# A helical minibinder for a Triticum urartu FHA domain-containing protein

The binder covered a largely hydrophobic surface of an FHA domain-containing protein from Triticum urartu, where aromatic side chains from strands, loops and a short helix lay between stretches of loop. Its second and third helices made most of the contact. Every structure and outcome here was computed, so effects on binding are plausible estimates rather than measurements.

Target sequence: MSGMNAGMGSARGDQLDAGFAKLQGEDFQYIMQSYEIIVGRNSKKGNVDLDLSAVGGDRDVSRRHARIFYDFQHRSFALEVLGQHGCYVQRVLHRPGDDPVKLKSQDLIQIGQTQFYFLLPARPIFASFAGEETP

Starting binder: LEEIYEELKKKKPSKKVEQTYLMYKLMKEEVKLAKKEADKLSKEERIQIIKTYKIAMKNFLKEVEKFRKSQ

Here is the predicted structure of the unmutated complex.
Amino acid sequence: MSGMNAGMGSARGDQLDAGFAKLQGEDFQYIMQSYEIIVGRNSKKGNVDLDLSAVGGDRDVSRRHARIFYDFQHRSFALEVLGQHGCYVQRVLHRPGDDPVKLKSQDLIQIGQTQFYFLLPARPIFASFAGEETP
Amino acid sequence: LEEIYEELKKKKPSKKVEQTYLMYKLMKEEVKLAKKEADKLSKEERIQIIKTYKIAMKNFLKEVEKFRKSQ
């Protein structure tokens, strides 16, 4: 019953657990506890892992707008654009069909009107695991 | 959990089983490195690494259960 779409961590409760990465916006934070998540908008047809309508009602966000995942071959997190309005990463627009964008810690992501930072642990061990360097 | 995965390889497991297994293996190596460098890590950092490793294990086992139910 504990779904994978709860926004903040896998545990429903009063605290955030550790995870692989964190998405930090002005009004929210989301701890990634899976190797991939779908960012978008919940609807009657289905839910996503991070629902941006819950944090601001953004209308330029597709139901499935972006996939943030760990790329095991390149040993880093990446963002695949799914939504037709695209995603900005470090203020550069990326569109569906583009190759996934490698994510570094502190990269600024914008989807619709929602902005958030992609954050990795600053510890040396996780840096080697998560693609080595932060910007 | 390696024994579980080795058994499932014979049945062509789903992509999610494969990917969660890979994350588990990576986190297992991160824990191993954290033990070697424990004196360079804060208590909070060590706890976070272990919790994250447990999350990776839990994810793998969850996907194994889903795969077995779909067979």

Each trial altered the incumbent, the best design up to that point, and was compared with it.

## The aromatic patch and the target's Leu16 loop

Trial 1, Gln19Asp/Met23Leu, ranked far lower than the starting design. Both residues sat on helix 2: Gln19 against target Tyr35 and Phe72, and Met23 among those rings and target Phe20, Tyr70 and Phe129. The variant could not be placed reliably. A carboxylate may suit this patch poorly, or branched leucine may lack methionine's reach.

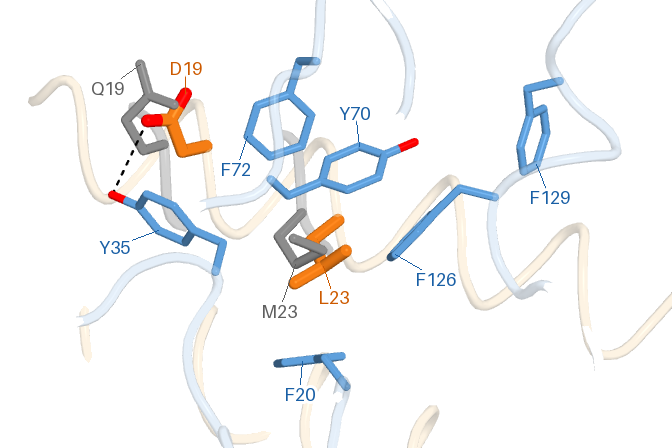
Met23Leu and Gln19Asp near target Phe20, Tyr35, Tyr70 and Phe72, with old side chains gray, new ones orange and target residues blue. The close-ups each come from a single predicted structure, whose polar contacts are dashed; some don't hold up in repeat predictions, and the text doesn't count them.

Trial 2, Met23Trp/Lys62Tyr, scored far below the incumbent. Tryptophan reached target Phe77 but lost Tyr35 and Phe129, and the binder shifted, suggesting that the rigid ring was too bulky. Position 62, on helix 3, made no lasting contact either way.

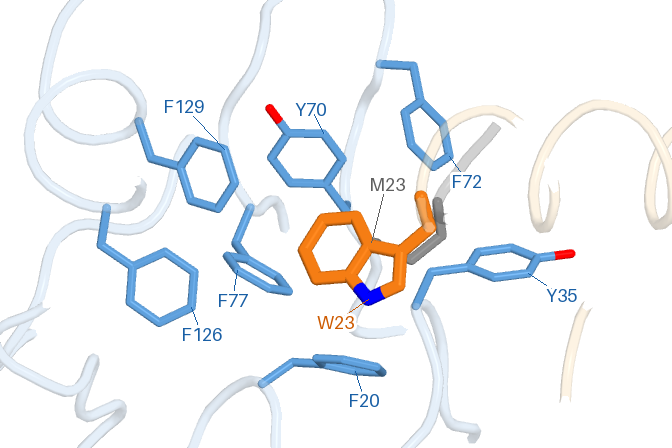
Met23Trp among target Phe20, Tyr70, Phe72 and Phe77.

Trial 3, Leu33Ile/Lys51Leu, was predicted to bind more tightly and became the incumbent. On helix 3, Leu51 kept lysine's contact with target Ala18 and added Leu16, plausibly a better match for a nonpolar side chain. On helix 2, Ile33 gave up a glancing contact with target Ile125. Neither change was tested alone.

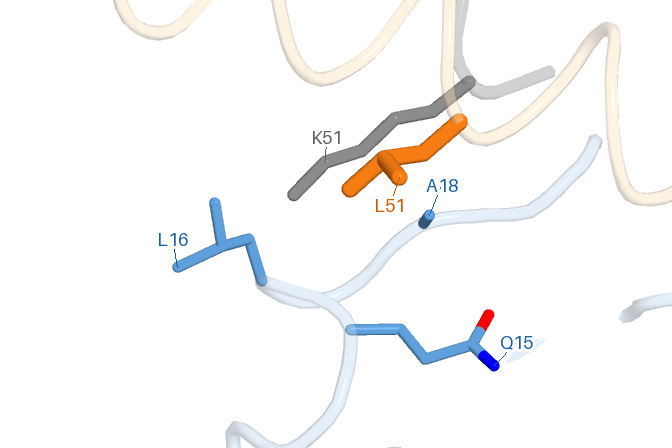
Lys51Leu beside target Leu16 and Ala18.

With Met23Trp/Leu26Val/Leu51Asp in trial 4, predicted affinity fell sharply, and no dependable binding mode emerged. Besides repeating the tryptophan, it shortened Leu26, which had touched target Tyr70, Ser128 and Phe129, and put a charge where Leu51 had met target Leu16 and Ala18. Any of these could have loosened the fit.

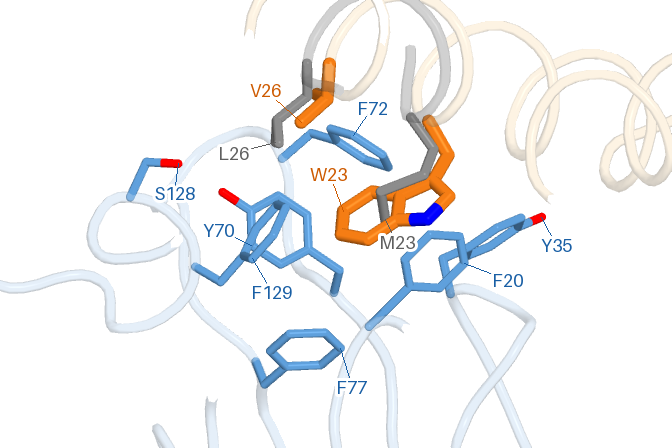
Met23Trp and Leu26Val near target Tyr70, Phe72 and Phe129.

## Helix 3 and the surroundings of target Arg123

Trial 5, Leu41Glu/Ala56Ser, was expected to reduce affinity greatly. In the loop between the binder's contact helices, Glu41 exchanged leucine's contact with target Ile125 for a salt bridge to Arg123. Ser56 still met target Phe20, now with a polar hydroxyl, while binder Gln48 lost its hydrogen bond to the backbone of target Asp17. The salt bridge apparently could not offset these costs.

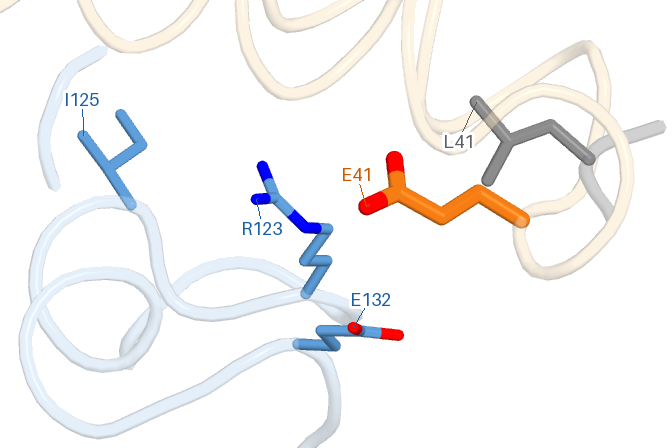
Leu41Glu near target Arg123 and Ile125.

Trial 6, Gln48Arg/Ile55Glu, also ranked far lower. It replaced both the hydrogen-bond partner of target Asp17 and the isoleucine resting against target Ala18 and Gln33. The variant's placement was uncertain, so the cost of burying new charges is only a possible explanation.

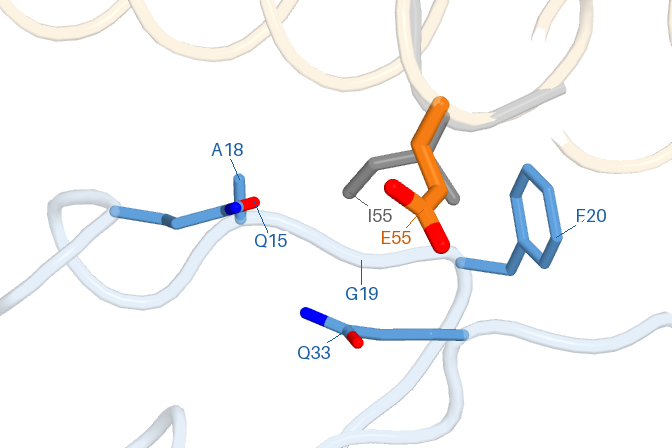
Ile55Glu, laid onto the earlier design's pose, near target Ala18 and Gln33.

Trial 7, Ala34Tyr/Ile55Phe, was predicted to bind much more weakly. Ala34, on helix 2, had only grazed target Ile125, while Ile55 lay against target Ala18 and Gln33. Either new ring may have caused crowding, but no trustworthy arrangement was found to show it.

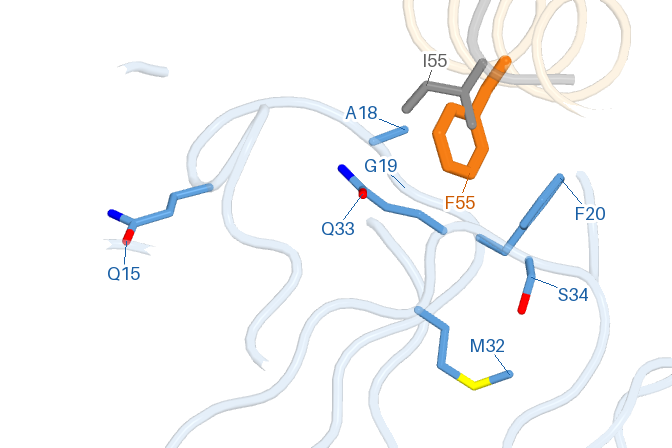
Ile55Phe near target Ala18, Gln33 and Ser34.

For Leu26Arg/Glu45Lys in trial 8, predicted affinity dropped steeply. Arg26 kept target Tyr70, lost Ser128 and Phe129, and came close to the positive charge of target Arg75. On helix 3, Lys45 lost the salt bridge that glutamate had made with target Arg123. Both changes probably introduced repulsion, and the bond from binder Gln48 disappeared again.

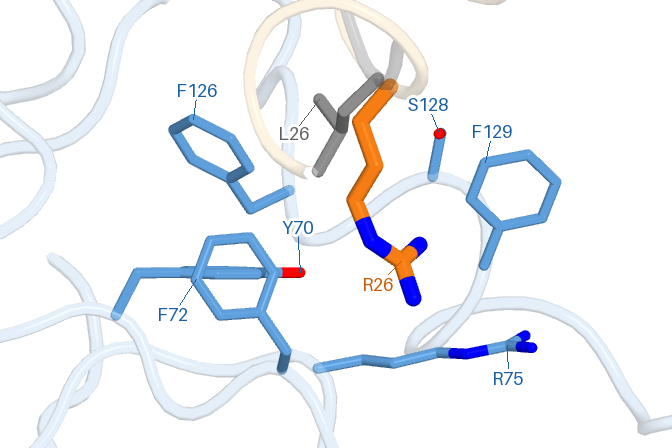
Leu26Arg near target Tyr70, Arg75 and Phe129.

Trial 9, Gln19Arg/Met23Gln/Ile49Glu, scored far below the incumbent. Arg19 retained target Tyr35 and Phe72, but polar Gln23 let go of target Tyr70, Phe72 and Phe129. Glu49 left target Ile125 and Phe126 to pair with Arg123, as binder Glu30 now also did. As in trial 5, salt bridges seemed a poor exchange for hydrophobic contact.

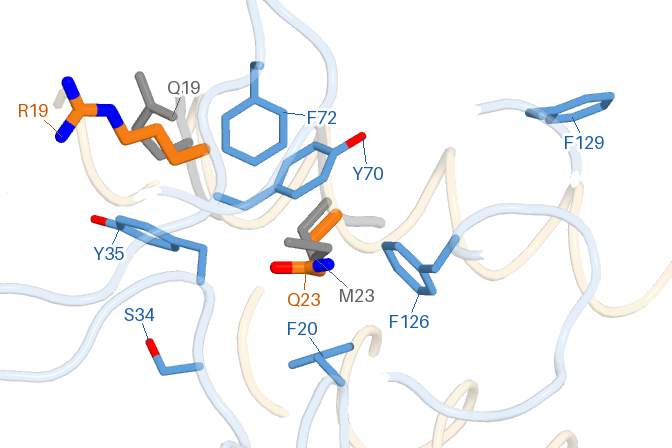
Met23Gln and Gln19Arg near target Phe20, Tyr35 and Phe72.

## Between target Asp17 and Phe126

Trial 10, Gln19Asn/Gln48Ser, ranked higher and was carried forward. The shorter Asn19 still touched target Tyr35 and Phe72. Ser48 preserved the hydrogen bond to the target Asp17 backbone and added one to Arg123. Binder Ile47 and Ile49 newly reached target Leu16 and Arg123, respectively, so smaller side chains may have let helix 3 settle closer.

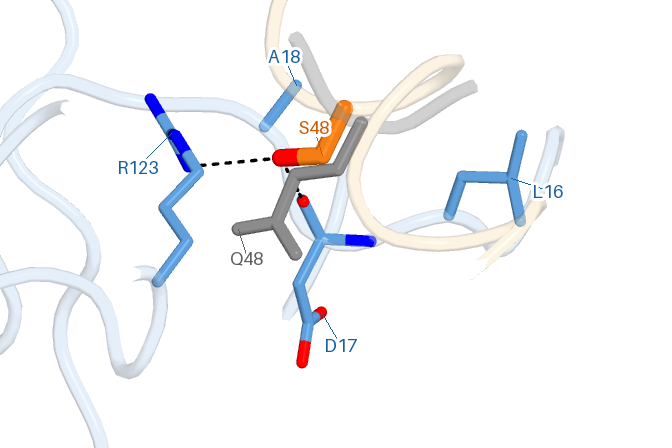
Gln48Ser with target Leu16, Asp17 and Arg123.

Trial 11, Glu30Ile/Leu41Tyr/Asn59Thr, was expected to reduce affinity. Ile30, on helix 2, gained target Phe129 but lost glutamate's hydrogen bond to the Phe126 backbone. Tyr41 stayed against target Ile125, and Thr59 kept the bond to the target Gln33 backbone while adding Ser34. Binder Ser48 and Ile49 lost target Arg123. These exchanges did not point to a clear cause.

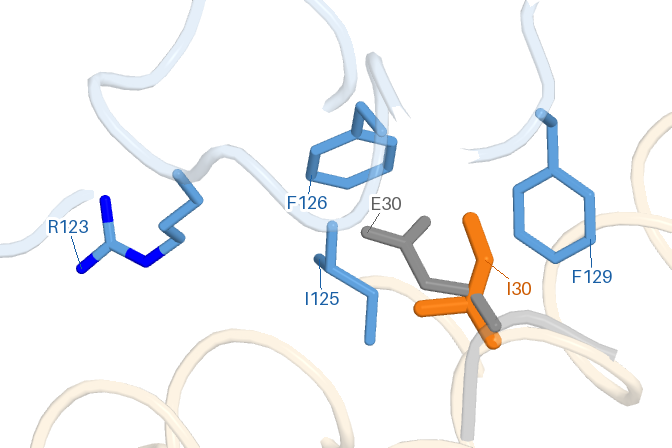
Glu30Ile near target Ile125, Phe126 and Phe129.

Trial 12, Ala34Leu/Ser48His, left predicted affinity about unchanged, and the incumbent stayed. Leu34 made no persistent contact. His48 gave up target Asp17 but kept the bond to Arg123 and touched Ala18 and Pro121. Binder Ile47 lost target Leu16, and binder Thr52 lost its bond to the target Gly19 backbone. Gains and losses may have cancelled.

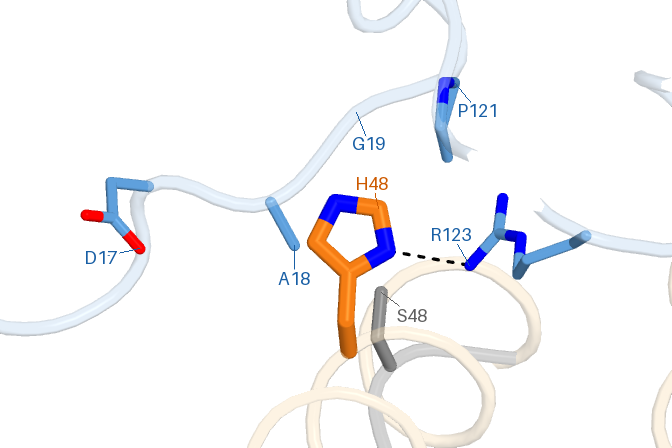
Ser48His near target Ala18, Pro121 and Arg123.

Trial 13, Glu18Ile/Glu30Arg/Ile47Leu, scored above the incumbent and replaced it. Position 18, on helix 2, remained out of contact, and Leu47 held target Leu16 as isoleucine had. Arg30 lost target Ile125 and the backbone bond but lay against Phe126 and Phe129, rings that can favor a long cationic side chain. Binder Leu41 gained target Arg123 as Ser48 and Ile49 lost it, and Ser48 reached target Leu16. Trial 11 had shared those hydrogen-bond losses, so they were unlikely to explain its result alone. No single change could be credited here.

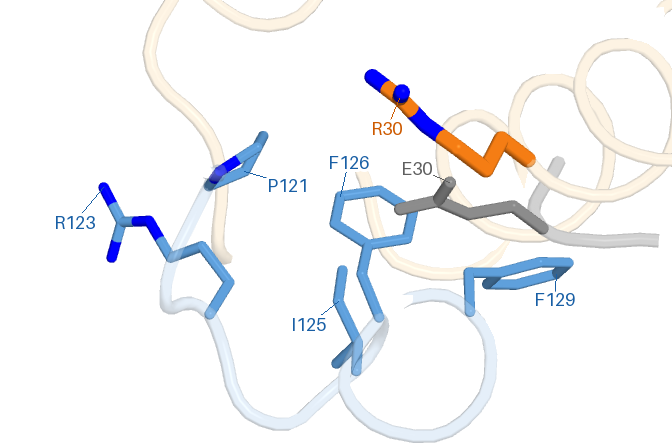
Glu30Arg beside target Phe126 and Phe129.

## The aromatic rings and adjoining loops

Trial 14, Leu22Tyr/Ile49Trp, ranked far lower. Leu22, on helix 2, had rested against target Phe72, and Ile49 against target Phe126. The variant found no convincing position, perhaps because larger rings did not fit where aliphatic side chains had.

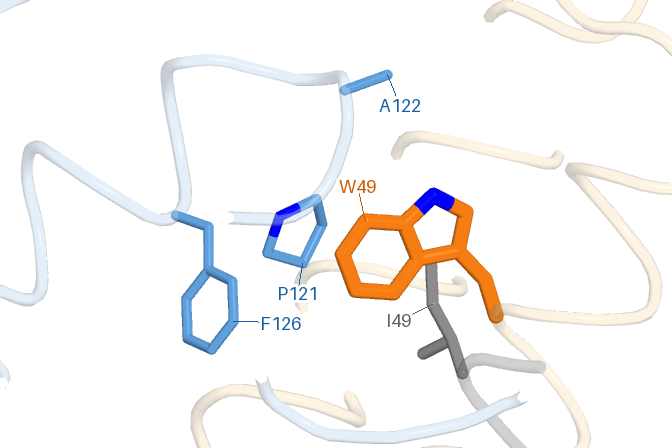
Ile49Trp near target Pro121 and Phe126.

Trial 15, Ile18Tyr/Ser48Trp, was predicted to bind more weakly. Tyr18 stayed clear of the target. Trp48 exchanged target Leu16 and the Asp17 bond for Ala18 and Pro121, while binder Thr52 gained target Ala18 but lost its Gly19 bond. Histidine had behaved similarly without a net penalty, but it had a hydrogen bond to target Arg123 that tryptophan lacked.

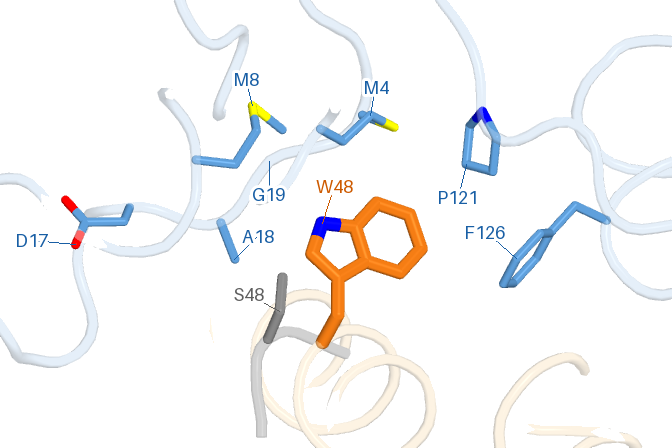
Ser48Trp near target Asp17, Ala18 and Pro121.

In trial 16, Met23Glu/Glu29Ile/Leu41Val, predicted affinity fell a long way. Met23 had occupied the aromatic patch, Glu29 on the same helix had touched target Phe129, and Leu41 had covered target Arg123, Ile125 and Phe126. The new placement was unreliable, but a charge among the rings and a shorter loop side chain were plausible liabilities.

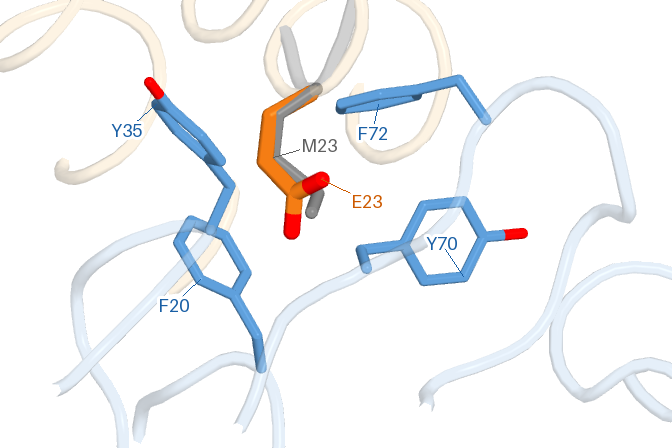
Met23Glu, laid onto the earlier design's pose, among target Phe20, Tyr35, Tyr70 and Phe72.

## What the target wants from a binder

The best design came from trial 13 and carried Glu18Ile/Gln19Asn/Glu30Arg/Leu33Ile/Ile47Leu/Gln48Ser/Lys51Leu. It ranked far higher than the start, with a confidently predicted interface.

Final binder: LEEIYEELKKKKPSKKVINTYLMYKLMKERVKIAKKEADKLSKEERLSIILTYKIAMKNFLKEVEKFRKSQ

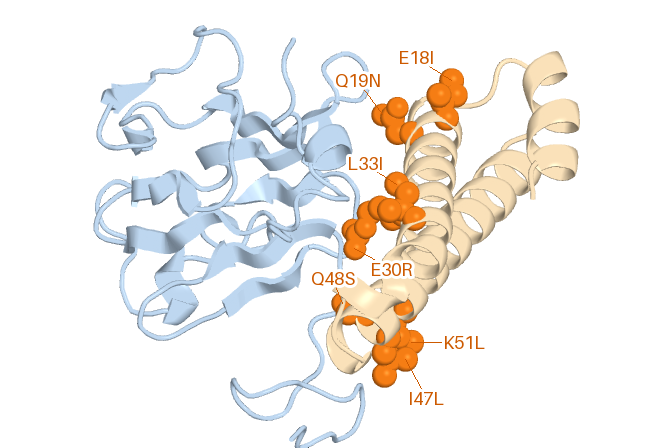
The final complex, with the target pale blue, the binder pale orange and side chains differing from the start as orange spheres.

The predictions favored flexible methionine at binder position 23, amid target Phe20, Tyr35, Tyr70 and Phe72, flanked by leucines at 22 and 26 and a small neutral amide at 19. Every variant replacing Met23 ranked far lower, though each carried other changes. Around target Ile125, Phe126 and Phe129, they favored aliphatic binder residues at 33, 41 and 49, with arginine at 30.

Along helix 3, the preferred design placed leucines at 47 and 51 against target Leu16, isoleucine at 55 against target Ala18, and alanine at 56 against target Phe20. Binder Ser48, Thr52 and Asn59 supplied hydrogen bonds to the target backbone, with histidine apparently tolerated at 48, and binder Glu45 paired with target Arg123.

Because changes always came in groups, these preferences remain inferences. The predictions argued against large aromatic replacements at contact positions, positive charge at binder positions 26 and 45, and giving up hydrophobic contact to gain a salt bridge.